# Fitting a helical minibinder to ScpB

How can a small protein cover a surface where oily side chains lie among charged ones? Burying hydrophobic groups pays only if the shapes fit, and a polar group that gives up water needs a partner in return. The helices and loops of this site on SMC-Scp complex subunit ScpB, from Candidatus Niyogibacteria, pose that problem for a 66-residue minibinder.

Target sequence: MNSLTKRIEAILFIHGEPVALERLVKILGIDITEIRKAAEELDQRLIDTALTLVWKGNDLQLVTRPALSKDVEVLVKEEMSKEISRASSETLAIAAYRGPLTRAEIDYIRGVNSSYTLRNLLIRGLIERKTNPKDARTYIYQVSIDFLKFLGLAKLEELPEYAGFSDKLGQFLSDKPKEK

Starting binder: MEKFMEKANEKVEEAIGLDKKEQEKFLKEAKKDLLKELKKKGFSIREIAKFNLFFDALVFIFKIQQ

This is the structural model for those sequences.
Amino acid sequence: MNSLTKRIEAILFIHGEPVALERLVKILGIDITEIRKAAEELDQRLIDTALTLVWKGNDLQLVTRPALSKDVEVLVKEEMSKEISRASSETLAIAAYRGPLTRAEIDYIRGVNSSYTLRNLLIRGLIERKTNPKDARTYIYQVSIDFLKFLGLAKLEELPEYAGFSDKLGQFLSDKPKEK
Amino acid sequence: MEKFMEKANEKVEEAIGLDKKEQEKFLKEAKKDLLKELKKKGFSIREIAKFNLFFDALVFIFKIQQ
Repeated sequence: MNSLTKRIEAILFIHGEPVALERLVKILGIDITEIRKAAEELDQRLIDTALTLVWKGNDLQLVTRPALSKDVEVLVKEEMSKEISRASSETLAIAAYRGPLTRAEIDYIRGVNSSYTLRNLLIRGLIERKTNPKDARTYIYQVSIDFLKFLGLAKLEELPEYAGFSDKLGQFLSDKPKEK
Repeated sequence: MEKFMEKANEKVEEAIGLDKKEQEKFLKEAKKDLLKELKKKGFSIREIAKFNLFFDALVFIFKIQQ
């Protein structure tokens, strides 16, 4: 059964962060009233599962239930242990030392397109994104709260040489050629 | 841990004279060697993960400054 409920569940699962109901309308081509009904149905179906829906205004997110946080931390630790590509490692370090920042800023720092790399890091749960408060049509990226907890840090400023590296990355972003 | 950060900076300085492909190979090997030494000296998984981020950021800053 490829019901609307299952289609919403799949999108929320792969997306991994809050999704606006209006975006679901655009992706699925379904009226917002029907999407809301299906989301409520999904919430009911999740009652006896490890997952739950969280409503953040008009945004919807699929999350693990709080009672399973310790098991999720084990998985996050395993993902941290996996070897990742150099491109993904670079992006993660940039996000840790200079985040939050846009994809365009990451691309400028790296000199290459980071869309695929950011997608992989999002799927692995190592970074998270949210709507850019300065431009709602773009996202900002930062290391995930789970990654920060894995490092045992209360804040990223505790990273070695954080201020110096953050300043150098910021300088590079502000020094990009003006007209050439 | 400070000694390992100093060693990382020394490896970046040693790489200055190499072309970009040789720099990447040299620094990748240097990172592996430093991680092995950290594990041998009994540093925690968290300390090693933090060093991993530090090294990658240091190498990248080196690249953008060239």

Every structure and effect described here comes from comparing computer predictions, and none has been measured. Each mutant is built from, and judged against, the best design so far, called the working design.

## Helix 2 and the face of helix 3

What does E24I do in the binder's second helix? Predicted binding is unchanged, so the starting sequence remains the working design. Glu24 only grazes the target's Arg86, and isoleucine finds no lasting partner, which suggests that little rests on this contact.

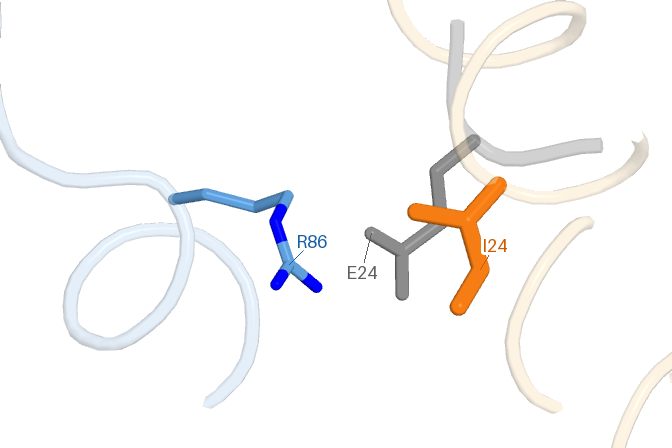
The E24I swap near Arg86, with the old side chain in gray, the new one in orange and target residues in blue. The close-ups each come from a single predicted structure, whose polar contacts are dashed; some don't hold up in repeat predictions, and the text doesn't count them.

Does I64T, near the end of helix 3, make a difference? It is predicted to be neutral and is not kept. The smaller, more polar threonine meets the target's Phe172 as isoleucine does, so this contact apparently does not need a large hydrophobic group.

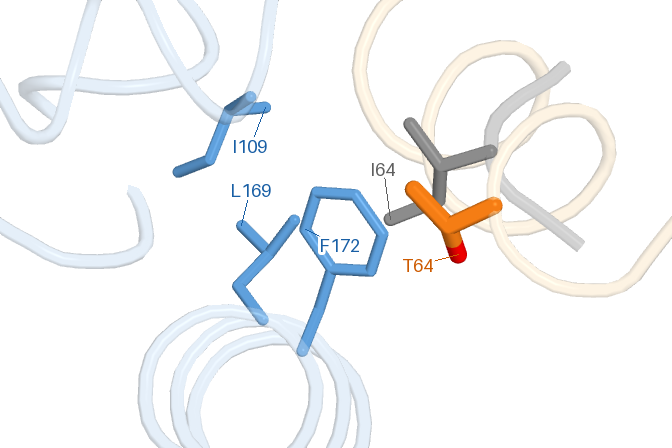
The I64T swap with the target's Ile109, Leu169 and Phe172.

Can methionine replace an aromatic ring, as in F54M? The swap is predicted to be strongly deleterious and is dropped. The binder's Phe54 lies against Pro160, Glu161 and Phe165 of the target, whereas the mutant cannot be placed reliably at all. A flat, rigid ring probably fits this patch in a way that a flexible chain cannot.

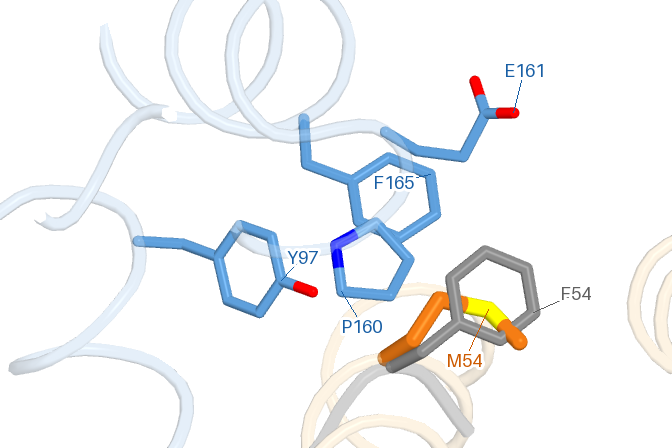
The F54M swap with the target's Tyr97, Pro160, Glu161 and Phe165.

What happens when R46L and Q65K arrive together? Predicted binding is greatly reduced, and the pair is discarded. The binder's Arg46 hydrogen-bonds to the backbone of the target's Phe150 and rests against Leu151 and Gln65 just brushes the target's Lys168. Leucine cannot make that side-chain hydrogen bond, and lysine could repel Lys168. With no trustworthy model of this complex, either explanation is an inference.

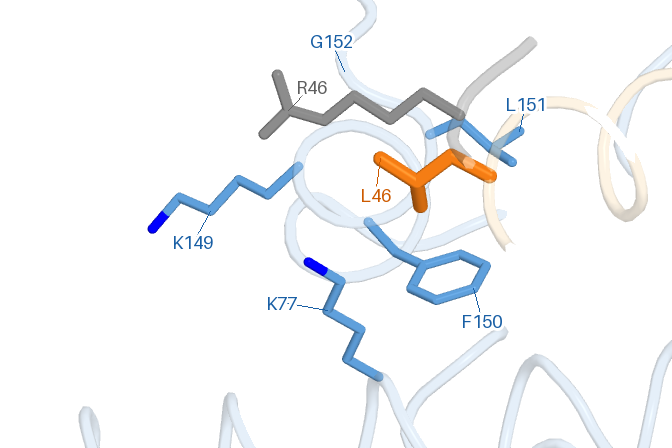
The R46L swap with the target's Lys149, Phe150, Leu151 and Gly152.

How does the all-hydrophobic pair L53I and L58F fare? It is disfavored by the calculation and set aside. The binder's Leu53 nestles among the target's Leu92, Phe147, Leu151 and Leu159. Isoleucine trades Leu92 and Leu159 for Ala93 and Tyr97, while position 58 still touches Phe165. Branching near the backbone may spoil the fit at 53, though the larger ring at 58 could also contribute.

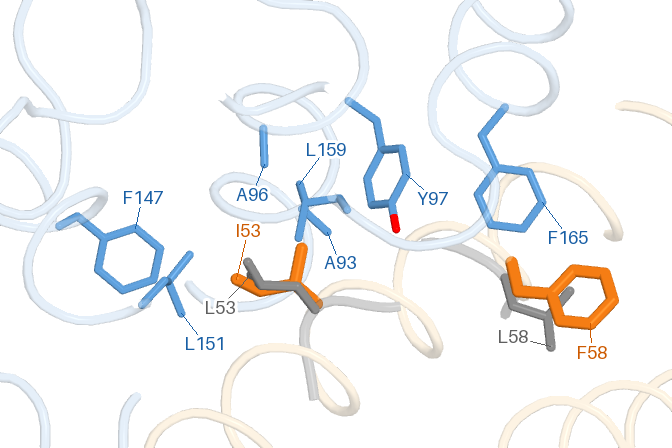
The L53I and L58F swaps with target residues including Ala93, Tyr97, Phe147, Leu151 and Phe165.

And what of a smaller residue there, L58V, on its own? Predicted binding stays about level, and leucine is retained. Valine still reaches the target's Phe165, so the full length of leucine seems unnecessary.

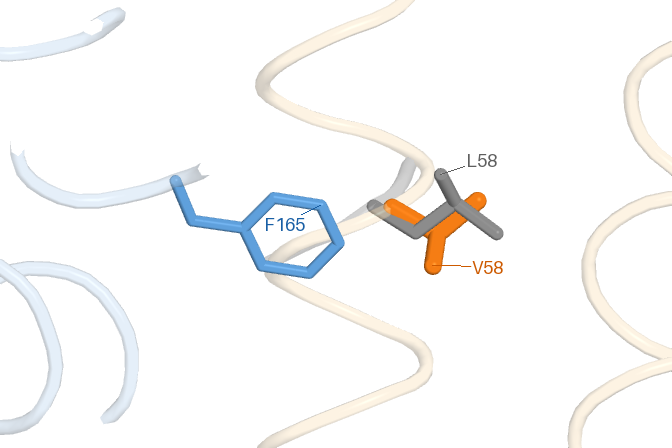
The L58V swap beside the target's Phe165.

What comes of combining A57N with F60W? The pair is predicted to diminish binding sharply and goes no further. The binder's Ala57 sits against the target's Tyr97 and Phe165, and its Phe60 against Glu90, Ile94, Ile109 and Arg110. The mutant yields no dependable bound arrangement. A polar amide between aromatic rings could be costly, as could the bulk of tryptophan, but the two cannot be separated.

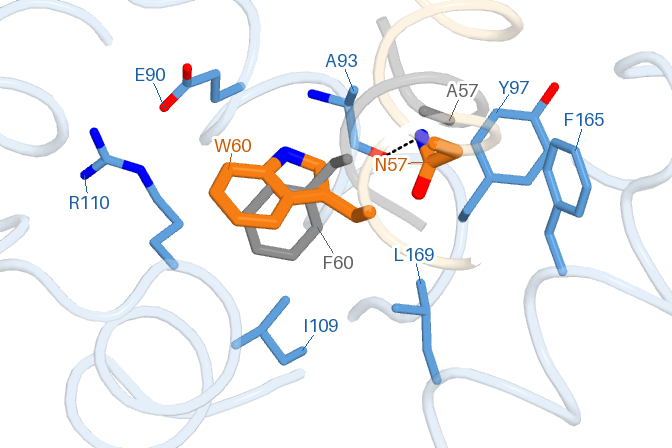
The F60W and A57N swaps with target residues including Glu90, Tyr97, Ile109, Arg110 and Phe165.

## The rim of the interface

How does the binder respond to L27H with Q65E? Predicted binding is improved, and this mutant becomes the working design. Position 27, in helix 2, has no stable target contact before or after. Glu65, however, turns glutamine's glancing touch into a salt bridge with the target's Lys168, and the binder's Arg46 gains a hydrogen bond to the backbone of Lys149. Charge pairing is the likeliest reason, although an indirect effect of His27 remains possible.

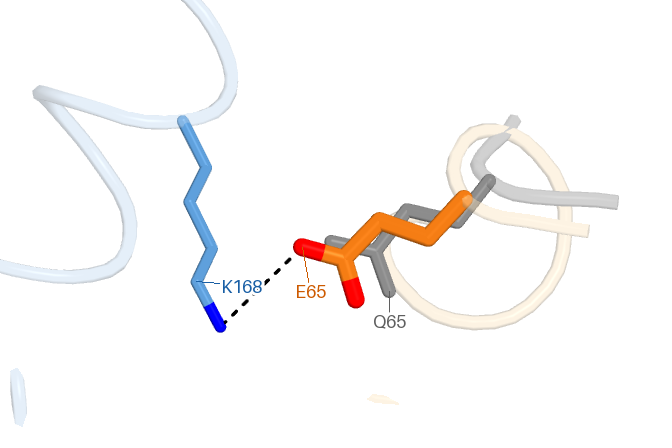
The Q65E swap beside the target's Lys168.

Does reversing a charge with E24R matter? The effect is predicted to be neutral, so Glu24 stays. In the working design this glutamate has no consistent partner. Arginine brings a positive charge near the target's Arg86, and the binder's Phe60 loses touch with Ile109, yet neither carries an evident cost. Solvent may screen the repulsion.

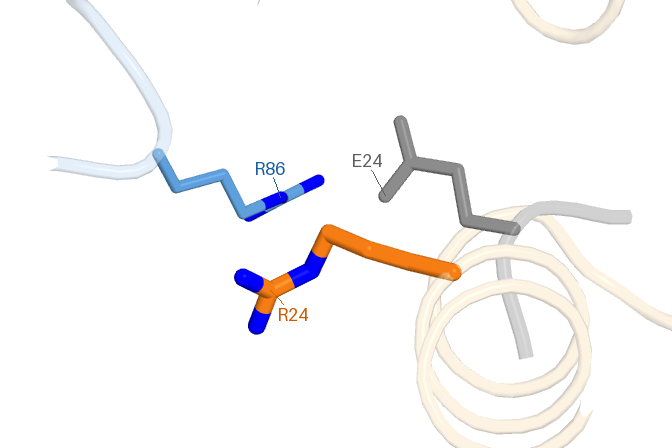
The E24R swap near the target's Arg86.

What about N9H, in helix 1, together with I64K? The combination is predicted to boost binding and is carried forward. Asn9 has no regular contact, but His9 leans on the target's Glu161 and hydrogen-bonds to it. Lys64 keeps the contact with Phe172 and adds a hydrogen bond to the backbone of Ile109, while the binder's Phe60 now also reaches Phe172. Lysine plausibly suits this spot because it offers both a hydrocarbon stem and a polar tip. Either swap, or both, may account for the gain.

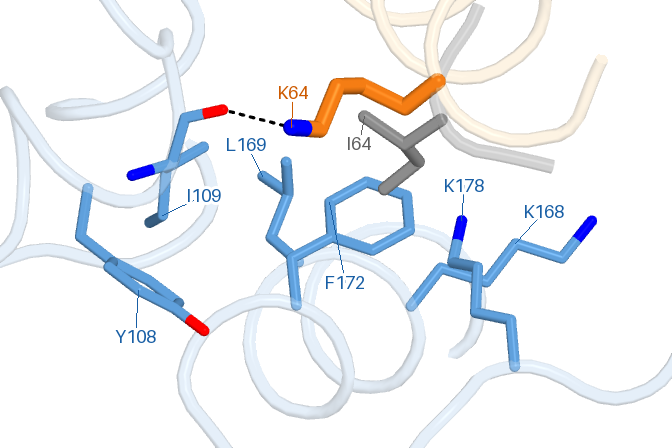
The I64K swap with target residues including Tyr108, Ile109 and Phe172.

Where do A57G and K64R lead? They are predicted to be deleterious, and the working design stands. Arg64 reproduces lysine's contacts, but Gly57 loses the target's Tyr97 and only skims Ala93 and Phe165. The binder's Leu53 also parts from Ala96. Suspicion falls on glycine, which removes a methyl group and tends to weaken helices, though it is not tested alone.

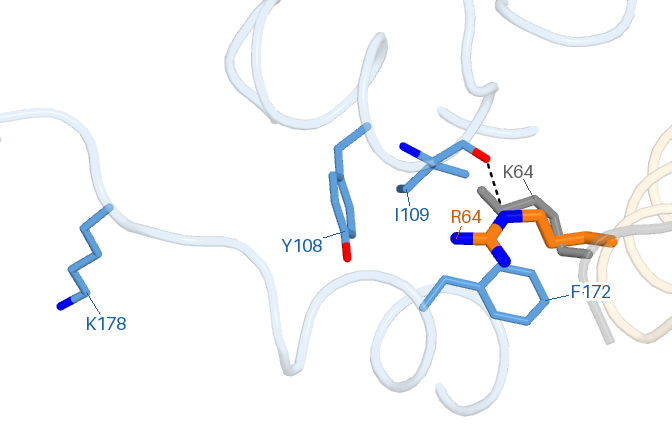
The K64R swap with the target's Tyr108, Ile109, Phe172 and Lys178.

## Along the length of helix 3

Does removing a single carbon with I61V register? It does: predicted binding is reduced, and Ile61 stays. Valine still touches the target's Phe165 and Lys168, but the binder's Leu53 loses Ala96, its Phe60 loses Phe172, and its Lys63 loses a salt bridge to Glu90. The shorter side chain may let the whole helix settle differently.

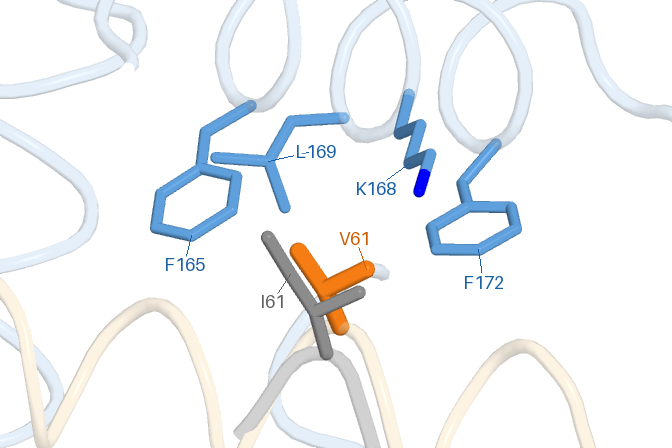
The I61V swap with the target's Phe165, Lys168, Leu169 and Phe172.

How do two leucines, F54L and I61L, compare with the residues they replace? They are heavily disfavored by the calculation, and neither is adopted. Leu61 keeps its target neighbors and adds Phe172, whereas Leu54 gives up Pro160 and Phe165, retaining only Glu161. Together with F54M, this points to the missing ring, although Leu61 may share responsibility.

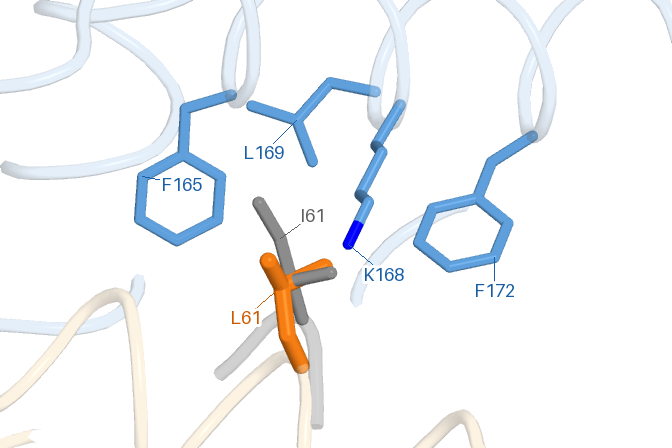
The I61L swap with the target's Phe165, Lys168, Leu169 and Phe172.

What if one side chain grows and another shrinks, as with A49I and L53V? This pair is predicted to diminish binding and is left behind. Ile49 extends alanine's contact with the target's Phe150 to Met80, Phe147 and Leu151. Val53 keeps Ala93 and gains Tyr97 but loses Leu92, Ala96 and Leu159, and the binder's Arg46 loses its hydrogen bond to Lys149. The shift at 53 echoes that of isoleucine, hinting that leucine's shape matters, though both tests include a second swap.

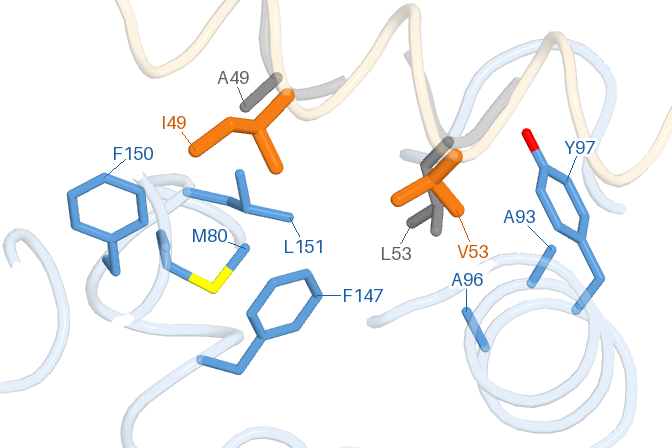
The L53V and A49I swaps with target residues including Met80, Ala93, Tyr97, Phe147 and Phe150.

What follows from F60T, which exchanges a ring for a small polar group? It is predicted to be beneficial and joins the working design. Phe60 touches the target's Glu90, Ile94, Ile109, Arg110, Leu169 and Phe172, while threonine keeps only Ile94. The binder's Lys64 moves its backbone hydrogen bond from Ile109 to Tyr108 and now lies against that tyrosine. The thinner contacts do not readily explain the gain; perhaps the ring crowds this corner.

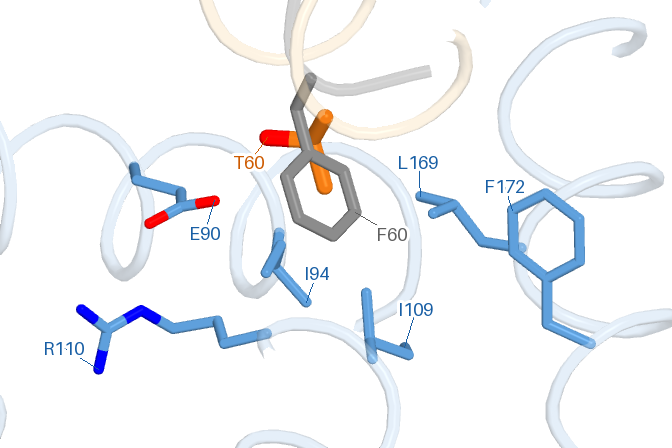
The F60T swap with target residues including Glu90, Ile94, Ile109 and Arg110.

## The whole interface

The best design carries N9H, L27H, F60T, I64K and Q65E. Its predicted binding is far better than that of the start, and its interface is modelled with confidence.

Final binder: MEKFMEKAHEKVEEAIGLDKKEQEKFHKEAKKDLLKELKKKGFSIREIAKFNLFFDALVTIFKKEQ

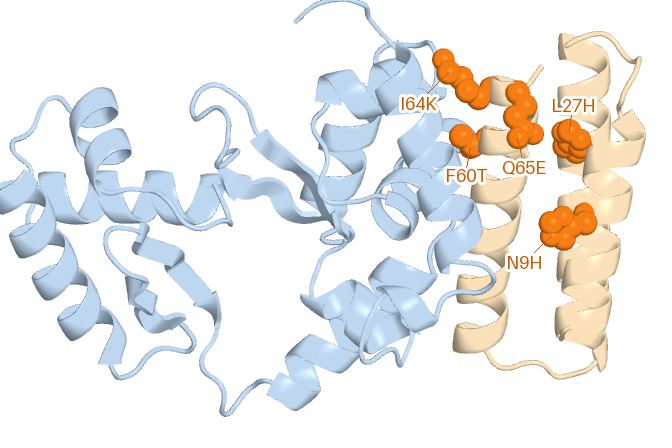
The final complex, with the target in pale blue, the binder in pale orange and side chains that differ from the start as orange spheres.

What, then, does ScpB want? The predictions favor a hydrophobic stripe along the binder's third helix: leucine at 53 for the pocket around the target's Leu92, Phe147 and Leu151, phenylalanine at 54 against Pro160 and Phe165, alanine at 57 beside Tyr97, and isoleucine at 61 against Phe165. At 60 they prefer small threonine to phenylalanine, while 58 accepts valine and 24 tolerates very different side chains.

Around that stripe, the favored designs supply polar partners: binder Arg46 for the target backbone at Lys149 and Phe150, His9 for Glu161, Lys64 for the backbone at Tyr108, and Glu65 for Lys168. Support for these comes from paired swaps. The binder's Asp56 and Lys63 also pair with the target's Ser89 and Glu90, but are never varied.

The calculations argue most clearly against losing the ring at 54 or shortening 61. More tentatively, they discourage isoleucine or valine at 53, glycine or asparagine at 57, tryptophan at 60, and leucine at 46 combined with lysine at 65.